# Designing a minibinder for a bacterial nucleotidyltransferase domain

Two aspartates sit close together on neighbouring strands of this target, a compact patch of negative charge at the edge of a mostly greasy surface. In nucleotidyltransferases, acidic residues of this kind typically help hold catalytic metal ions. For a binder, they are a demanding feature: they need something positive nearby.

The target is a polymerase beta nucleotidyltransferase domain-containing protein from bacteria, and the binder is a 79-residue minibinder.

Target sequence: MNEKEKNNLIKKIAKRYSLRLLLLFGSQVEGKNLHSESDFDVAYLSAKKLTLRQETRMMLELSPYFRSENIDLVNLKEASPLLFYSVFQKCKVIYQENDLIFPSYRVYSFKKYIEAKPLYELKFQRFKEKIKTY

Starting binder sequence: NEEIIREIRASVLLLRNYYRRAKAEGKSLSKLIEKVREFQREYSREELVDYLEREYGISAASFSSDEELESIFLAIIVS

Structure prediction before any mutation:
């Protein structure tokens, strides 16, 4: 599939599922991780709430773009603050509705991470102190 | 048909990936159970049974209720 055909496919999928953002992350960007066995990890943001069946159909419609049906889809509206942040830290933008969508949500991901960070840092310091006492 | 089996296989894959992320984050499985019940409503019993027989060799005679069907899919997803 050439670049024009890929772009046309992505625009069609984005219109059908009201996508605002589509990101490639995980193994294809950062290398393999322990909780993912998919060939491709894809995060999405839609203007509408997709049913599981709609998510499944979207995954199958994306399969020609990736040449794989082993695609994980992560709904950014359901992602934890840490997952949300990690996706925006290292990703490739496949689609955004306009030029402000990705940068705006990247800033938002940092805000959510900062709000959660004191709890994560406290847990990490307690772990480090535990190791030192042995 | 083959297209429906392909859809069900893809749904199971998405649910397995959701479970793995939720487990890694120490999240409750209540949302997974909601998604499995949604999955069960999206397909007919006959379609789900056909999938189980074809992919796992599990006979329709092995279960008699929607609760048993839910349990089988949940076991597949978390395995």
């Amino acid at each position: 599939m050439n670049e024009k055909e890929k772009n046309n496919l992505i625009k069609k999928i984005a219109k059908r599922y009201s996508l605002r953002l589509l990101l490639l992350f995980g193994s294809q960007v950062e290398g393999k991780n322990l909780h993912s066995e998919s060939d491709f990890d894809v995060a999405y943001l839609s203007a509408k709430k997709l049913t599981l069946r709609q998510e499944t159909r979207m995954m199958l419609e994306l399969s020609p773009y990736f040449r794989s049906e082993n695609i994980d889809l992560v709904n950014l509206k359901e992602a934890s603050p840490l997952l949300f942040y990690s996706v925006f830290q290292k990703c490739k933008v496949i689609y955004q509705e306009n030029d402000l969508i990705f940068p705006s949500y990247r800033v938002y991901s940092f805000k959510k991470y900062i709000e959660a960070k004191p709890l994560y840092e406290l847990k990490f310091q307690r772990f480090k102190e535990k190791i030192k006492t042995y | 048909n083959e297209e429906i089996i392909r859809e069900i296989r893809a749904s199971v894959l998405l649910l397995r990936n959701y479970y793995r992320r939720a487990k890694a984050e120490g999240k409750s499985l209540s949302k997974l159970i909601e998604k499995v019940r949604e999955f069960q409503r999206e397909y007919s019993r006959e379609e789900l049974v056909d999938y189980l027989e074809r992919e796992y060799g599990i006979s329709a005679a092995s279960f008699s209720s929607d609760e048993e069907l839910e349990s089988i899919f949940l076991a597949i997803i978390v395995s």

The aspartates are the target's D41 and D72. Beside them, a target helix offers L52, R53, T56, R57, M59 and L60, and nearby loops add E37, E69 and N70. The binder meets this surface mainly with its first helix. There, R21 reaches D41 and D72, L14 lies against E55, T56, M59 and L73, and R6 and E7 pair with E69 and with R53/R57. The second helix adds contacts around L52 and R53, plus a salt bridge from K35 to E78.

Everything here, structures and outcomes alike, is computed rather than measured: changes in binding reflect how favorably a structure prediction model rated each variant's interface. A mutant became the running best only if it was predicted to bind better; otherwise its substitutions were dropped.

## 1. R6K/E25R/E42R

This mutant changed two positions on the first helix, R6 and E25, and one near the end of the second, E42. Binding-wise, the R6K/E25R/E42R variant was predicted to be badly impaired, so the starting design stayed the running best. R6 had paired with the target's E69 and rested on L60, E25 had only grazed S80 and L83, and E42 had held R53 through its own backbone. The model settled on no trustworthy pose for the mutant, so its new contacts can't be read. One likely problem is R42, which would set a positive charge beside the target's R53.

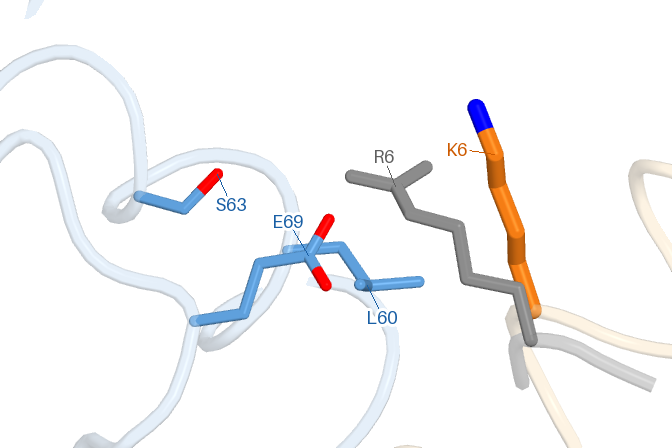
Close-up of R6K, with the old side chain in gray, the new one in orange and the target's L60, S63 and E69 in blue. In every panel, a dashed line is a polar contact in that particular model; a bond that most other predictions lack is treated as absent in the text.

## 2. L13I/K27R/Y43L

L13 is on the first helix, while K27 and Y43 sit in loops at either end of the second. The L13I/K27R/Y43L substitution was predicted to reduce affinity for the target, and the running best was kept. L13 had lain against M59 and N70; I13 lost M59 and only skimmed E69 and N70. L43 likewise kept just a trace of Y43's contact with R53, whereas R27 touched E78 and S80 as lightly as K27 had. E42 gained a hydrogen bond to T51, but the thinner cover over M59 and R53 may have cost more.

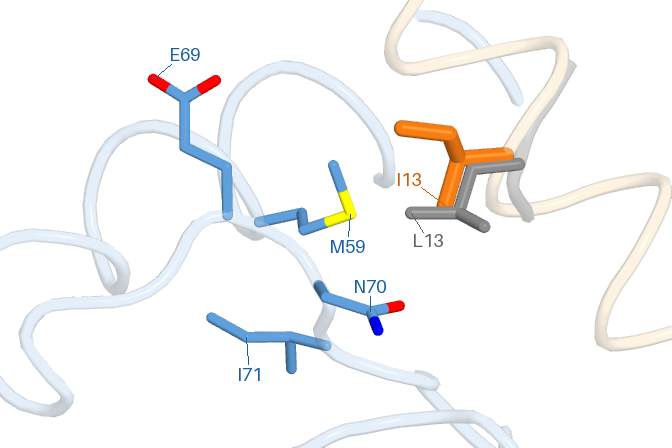
Close-up of L13I, with the target's M59, E69, N70 and I71.

## 3. L14I/R21K/E25W/E42Q

Three of these positions, 14, 21 and 25, line the first helix, and 42 is on the second. With L14I/R21K/E25W/E42Q, the association of this binder with the target seemed, in the prediction, to deteriorate sharply. None of the four was kept. I14 held E55, T56 and M59 but let go of L73. W25 found new greasy contacts with L82 and L83, and Q42 still held R53. The largest change was at 21: the arginine had bridged D41 and D72 and touched F25, H35 and V74, while the lysine kept only D72. Lysine carries the same charge but is less able to serve several partners at once, which may explain part of the drop.

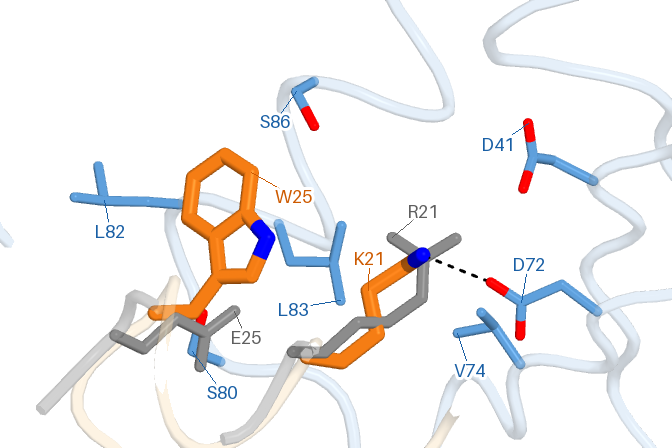
Close-up of R21K and E25W, with the target's D41, D72, V74, S80, L82, L83 and S86.

## 4. R21E/A24I/K35Y/E42R

Here R21 and A24 changed on the first helix, and K35 and E42 on the second. Once R21E/A24I/K35Y/E42R was made, the binder was predicted to grip the target far more loosely than the running best did, and the starting design remained in place. In that design, A24 touched H35 and K35 paired with E78, alongside the contacts of R21 and E42 already described. The mutant's pose was too uncertain to interpret. A plausible cause is charge: E21 would face the acidic pair D41 and D72 with a negative charge of its own.

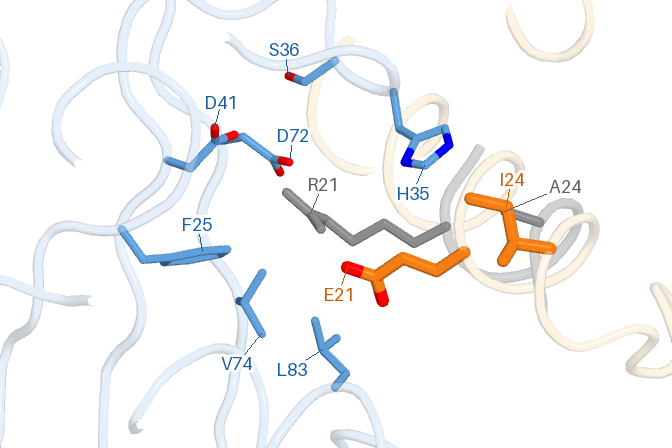
Close-up of R21E and A24I, with the target's F25, H35, S36, D41, D72, V74 and L83.

## 5. R21H/E25D/F39W

This mutant altered R21 and E25 on the first helix and F39 on the second. Were the binder to take on R21H/E25D/F39W, the predicted result would be a loss of binding, so these changes were set aside. H21 made a hydrogen bond to D72 and touched V74 and L83, but both salt bridges were gone. D25 gained a hydrogen bond to S80, and W39 stayed against L52 as F39 had, though neighbouring E38 lost its hold on L52. Histidine is shorter than arginine and often uncharged, so it probably answers the two aspartates less well.

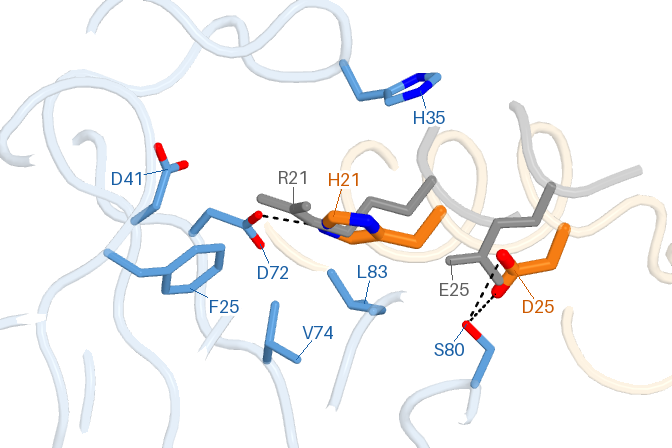
Close-up of R21H and E25D, with the target's F25, H35, D41, D72, V74, S80 and L83.

## 6. E7F/K31R/K35P/Y43F

E7 sits near the start of the first helix, K31 and K35 on the second, and Y43 just after it. Binding with E7F/K31R/K35P/Y43F was predicted to worsen, and the starting design carried on. F7 spread over R53, T56, R57 and L60, a broader contact than before, but E7's salt bridges to R53 and R57 were lost. P35 gave up the pairing with E78, and F43 kept only a light touch on R53. Greasy contact at position 7 may not repay two lost charge pairings.

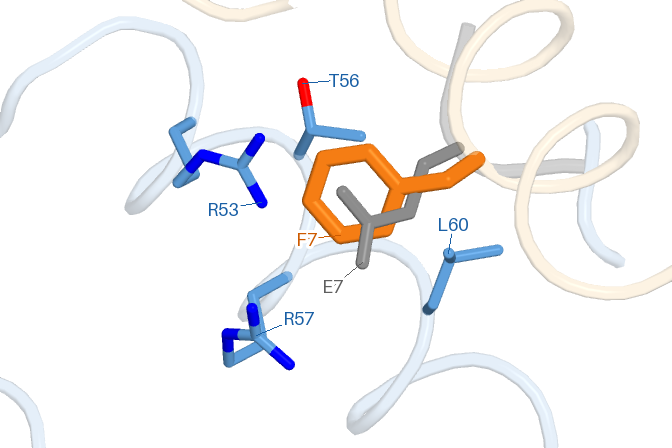
Close-up of E7F, with the target's R53, T56, R57 and L60.

## 7. L14H/L15F/K27N/E38L

L14 and L15 are neighbours on the first helix, K27 is in the following loop, and E38 is on the second helix. Binding-wise, the L14H/L15F/K27N/E38L variant was predicted to be severely impaired, and nothing was carried forward. H14 traded the leucine's contacts with E55, T56, M59 and L73 for one hydrogen bond to the backbone of L73. F15 lost L15's contact with L52, and L38 kept L52 but not the hydrogen bond to its backbone. A polar histidine is probably a poor replacement for leucine against M59.

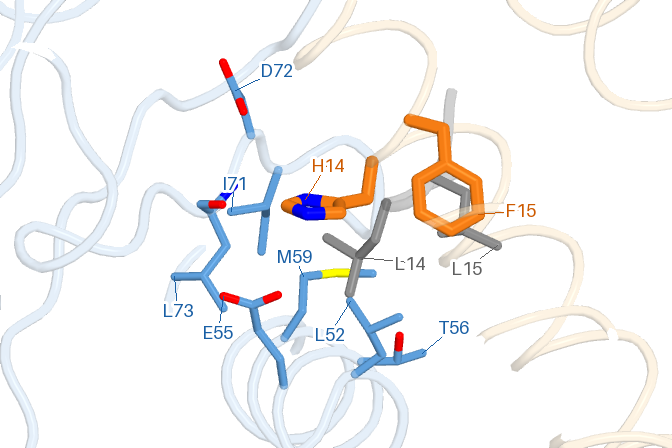
Close-up of L14H and L15F, with the target's L52, E55, T56, M59, I71, D72 and L73.

## 8. R20W/R21L/F39W

Both arginines in the middle of the first helix changed here, along with F39 on the second. The R20W/R21L/F39W substitution was predicted to reduce affinity for the target greatly, leaving the running best unchanged. R20 had paired with E37; W20 lay against H35 instead. L21 touched only L83, abandoning D41 and D72. W39 still met L52, and Y18 gained contacts with L52 and E55. The simplest reading is that removing two positive charges left three target acids without partners.

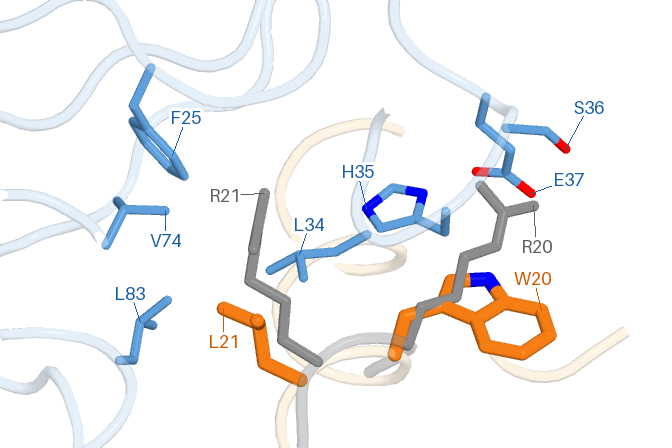
Close-up of R20W and R21L, with the target's F25, L34, H35, S36, E37, V74 and L83.

## 9. L13A/N17K/E25I/Y43N

Positions 13, 17 and 25 are on the first helix, and 43 is in the loop after the second. With L13A/N17K/E25I/Y43N, the association of this binder with the target seemed, by prediction, to deteriorate markedly, so the starting design was retained. K17 was busy: it bridged D39, bonded to N70 and the backbone of I71, and stayed against D72. Yet A13 reached nothing, N43 barely met R53, and R20 lost E37. The small alanine, leaving M59 and N70 uncovered, may be one reason the gains at 17 fell short.

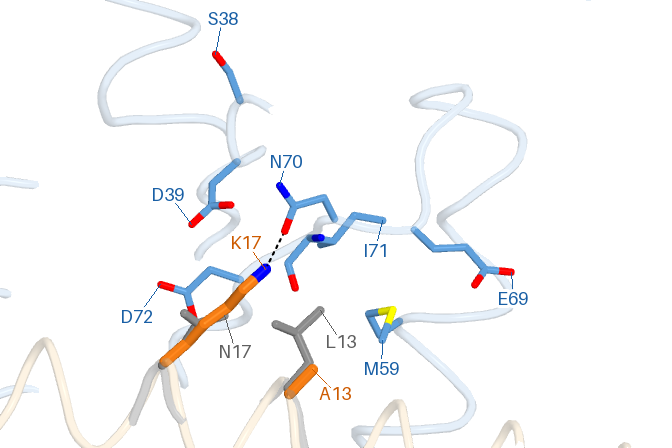
Close-up of N17K and L13A, with the target's S38, D39, M59, E69, N70, I71 and D72.

## 10. A10G/S11T/A22S/I58V

A10 and S11 sit on the first helix facing the target; A22, on the same helix, and I58, in a later loop, touch nothing on it. Once A10G/S11T/A22S/I58V was made, the binder was predicted to grip the target about as tightly as the running best did. With no gain, the four were not kept. G10 gave up A10's contact with L60 and only brushed T56 and M59. T11 kept the hydrogen bond to T56 and added contact with L52. The extra methyl group of threonine may have offset what glycine lost.

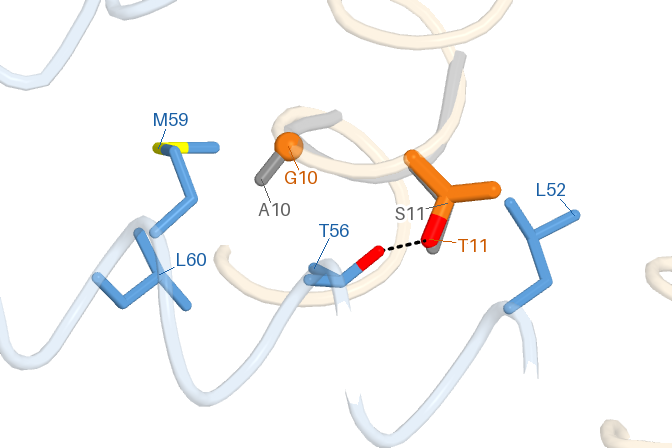
Close-up of A10G and S11T, with the target's L52, T56, M59 and L60.

## 11. R6E/S11A/K35P

R6 and S11 are on the first helix and K35 on the second. Were the binder to take on R6E/S11A/K35P, the predicted result would be a loss of binding, and the starting design kept its place. E6 stood near the target's E69, where R6 had formed a salt bridge. A11 still touched T56 but could no longer hydrogen-bond to it, and P35 lost E78. Two negative charges close together at E69 are a likely contributor.

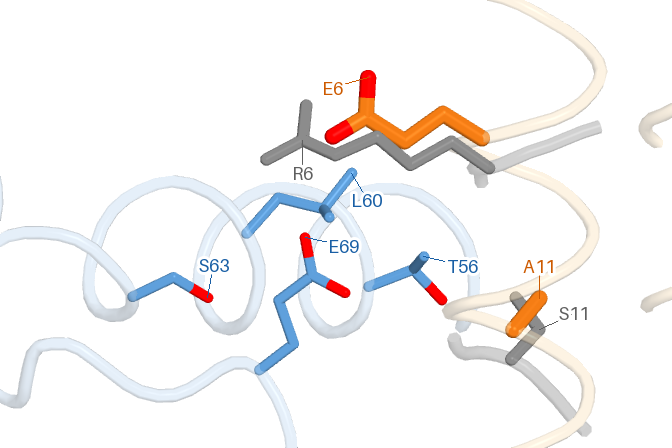
Close-up of R6E and S11A, with the target's T56, L60, S63 and E69.

## 12. R6K/E7K/K31L/E42Y

This mutant changed R6 and E7 at the start of the first helix and K31 and E42 on the second. Binding with R6K/E7K/K31L/E42Y was predicted to worsen heavily, so the substitutions were discarded. K6 preserved both the salt bridge to E69 and the contact with L60, and Y42 lay against L52 and R53. K7, however, lost R53 and R57, and R21 lost D41 and F25. Turning position 7 positive beside two target arginines probably hurt.

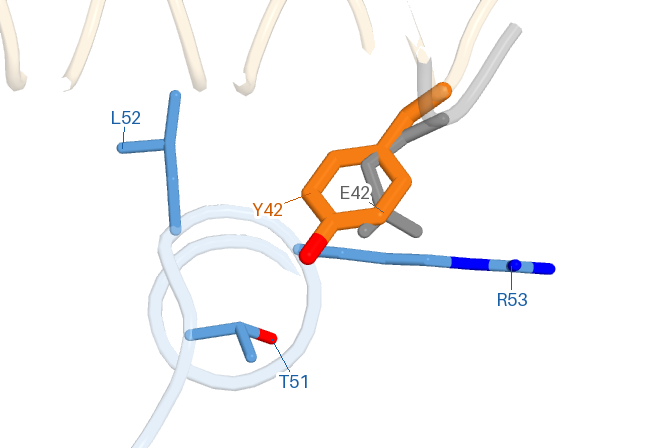
Close-up of E42Y, with the target's T51, L52 and R53.

## 13. L14I/F39M/E42D

L14 sits on the first helix, and F39 and E42 on the second. Binding-wise, the L14I/F39M/E42D variant was predicted to be improved, and all three substitutions entered the new running best. I14 held E55, T56 and M59 but not L73, M39 met L52 more lightly than F39 had, and D42 repeated E42's backbone hydrogen bond and contact with R53. Elsewhere, R21 lost D41 and F25, and K35 lost E78. The contacts therefore don't explain the gain, and the three changes were not tested apart.

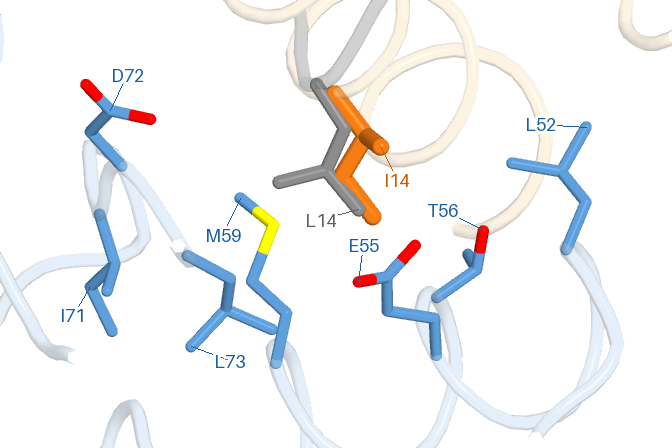
Close-up of L14I, with the target's L52, E55, T56, M59, I71, D72 and L73.

## 14. A10G/S11T/L13Q/E34A

Built on that new running best, this mutant changed three neighbouring positions on the first helix, plus E34, which points away from the target on the second. The A10G/S11T/L13Q/E34A substitution was predicted to enhance affinity for the target, and all four changes were carried forward. G10 and T11 behaved as in trial 10, where the same pair came with no predicted gain. Q13 stayed against M59 and added hydrogen bonds to the backbone of E69 and I71, while R21 regained D41. Glutamine's ability to satisfy exposed backbone may have helped, though E34A was not separated from it.

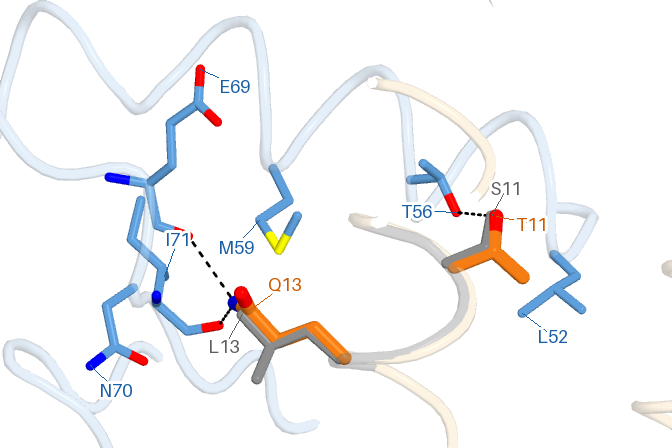
Close-up of L13Q and S11T, with the target's L52, T56, M59, E69, N70 and I71.

## 15. N1S/G10A/S71R

This mutant returned position 10 to alanine and changed N1, at the chain's start, and S71, on the fourth helix, neither of which touches the target. With N1S/G10A/S71R, the association of this binder with the target seemed, in the model, to deteriorate, so G10 stayed in the running best. A10 regained contact with L60, while S1 and R71 remained clear of the target. The contacts don't account for the loss, and no single change can be blamed.

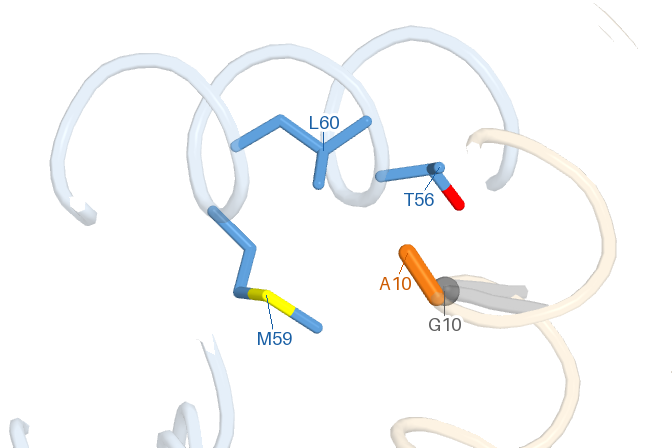
Close-up of G10A, with the target's T56, M59 and L60.

## 16. T11Q/I14K/D42L

T11 and I14 face the target from the first helix, and D42 from the second. Once T11Q/I14K/D42L was made, the binder was predicted to grip the target far more loosely than the running best did, and none was adopted. T11 had met L52 and T56, I14 had covered E55, T56 and M59, and D42 had held R53. The mutant gave no reliable pose to compare. A charged lysine in place of isoleucine against M59 is a reasonable suspect.

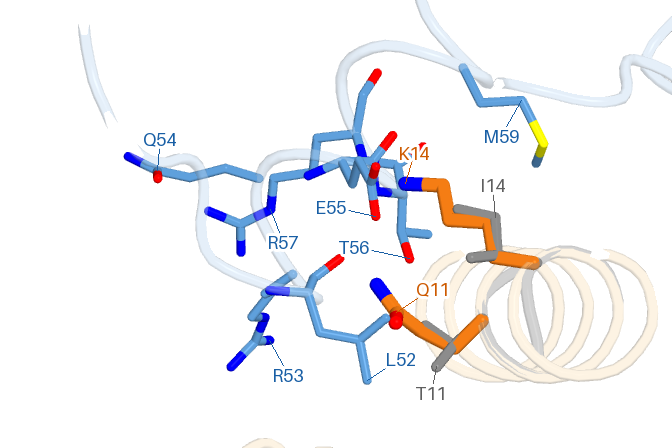
Close-up of I14K and T11Q laid onto the earlier design's pose, with the target's L52, R53, Q54, E55, T56, R57 and M59.

## 17. R6F/E7Q/T11I/N17L

All four positions lie on the target-facing side of the first helix. Were the binder to take on R6F/E7Q/T11I/N17L, the predicted result would be a severe loss of binding, and the running best held. R6 had paired with E69, E7 with R53 and R57, T11 had bonded to T56, and N17 had lain against D72. Again the predicted pose was too unsure to read. The swap removed both charges at 6 and 7, which probably weakened the match to the charged target residues there.

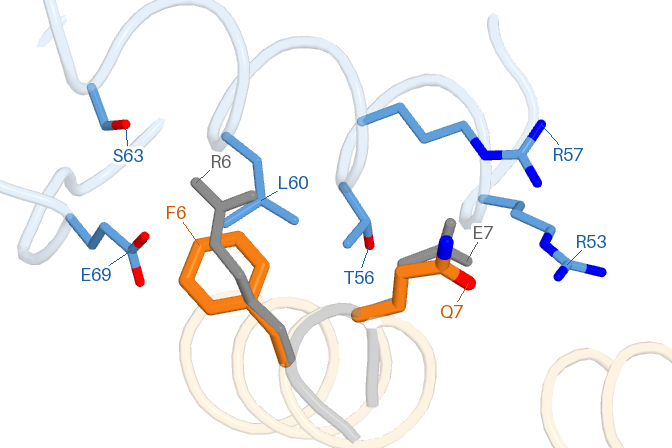
Close-up of E7Q and R6F laid onto the earlier design's pose, with the target's R53, T56, R57, L60, S63 and E69.

## 18. E7A/R21K/Y43F

E7 and R21 are on the first helix, and Y43 is in the loop after the second. Binding with E7A/R21K/Y43F was predicted to worsen greatly, so the running best was left as it was. A7 lost R53 and R57, keeping only a faint touch on T56 and L60. K21 kept D72 and V74 but lost D41, and F43 no longer reached R53. Losing charge pairings at both 7 and 21 is a plausible reason.

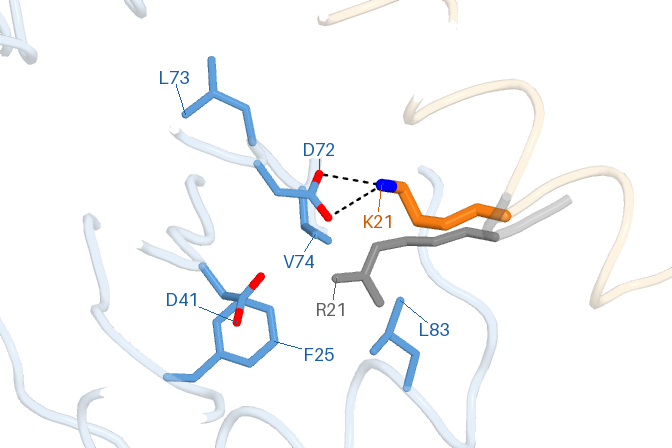
Close-up of R21K, with the target's F25, D41, D72, L73, V74 and L83.

## The design that came out on top

The best predicted binder was the mutant from trial 14, which carries A10G, S11T, L13Q, L14I, E34A, F39M and E42D relative to the start.

Final binder sequence: NEEIIREIRGTVQILRNYYRRAKAEGKSLSKLIAKVREMQRDYSREELVDYLEREYGISAASFSSDEELESIFLAIIVS

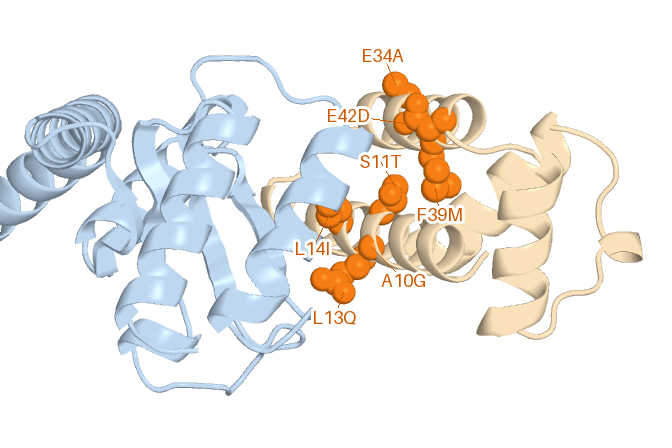
The whole final complex, with the target in pale blue, the binder in pale orange and the side chains that differ from the start as orange spheres.

## What this target wants from a binder

The predictions favor matching the target's charges first. Binder position 21 should be arginine, facing D41 and D72: lysine, histidine, leucine and glutamate all appeared in mutants predicted to be weaker. Position 6 also favors arginine, opposite E69, and position 7 favors glutamate, opposite R53 and R57. Greasy, neutral or charge-reversed replacements at 6 and 7 never came with a gain. R20, opposite E37, is worth keeping too, though it was tested only once.

Between those charges, position 14 wants a greasy side chain over M59 and T56. Isoleucine was part of an improvement, although it also appeared in a weaker mutant; histidine and lysine appeared only in weaker ones. Position 13 favors glutamine, which can touch M59 and bond to the backbone of E69 and I71, over isoleucine or alanine. Position 11 favors small threonine, near L52 and T56, while glycine at 10 is tolerated.

On the second helix, position 42 favors a short acid beside R53, and Y43 is best left alone. Avoid assuming that more contact means better binding: several weaker mutants gained contacts, and one improved mutant lost some. Most substitutions were tested in groups, so these are leanings of the predictions, not proof about any single residue.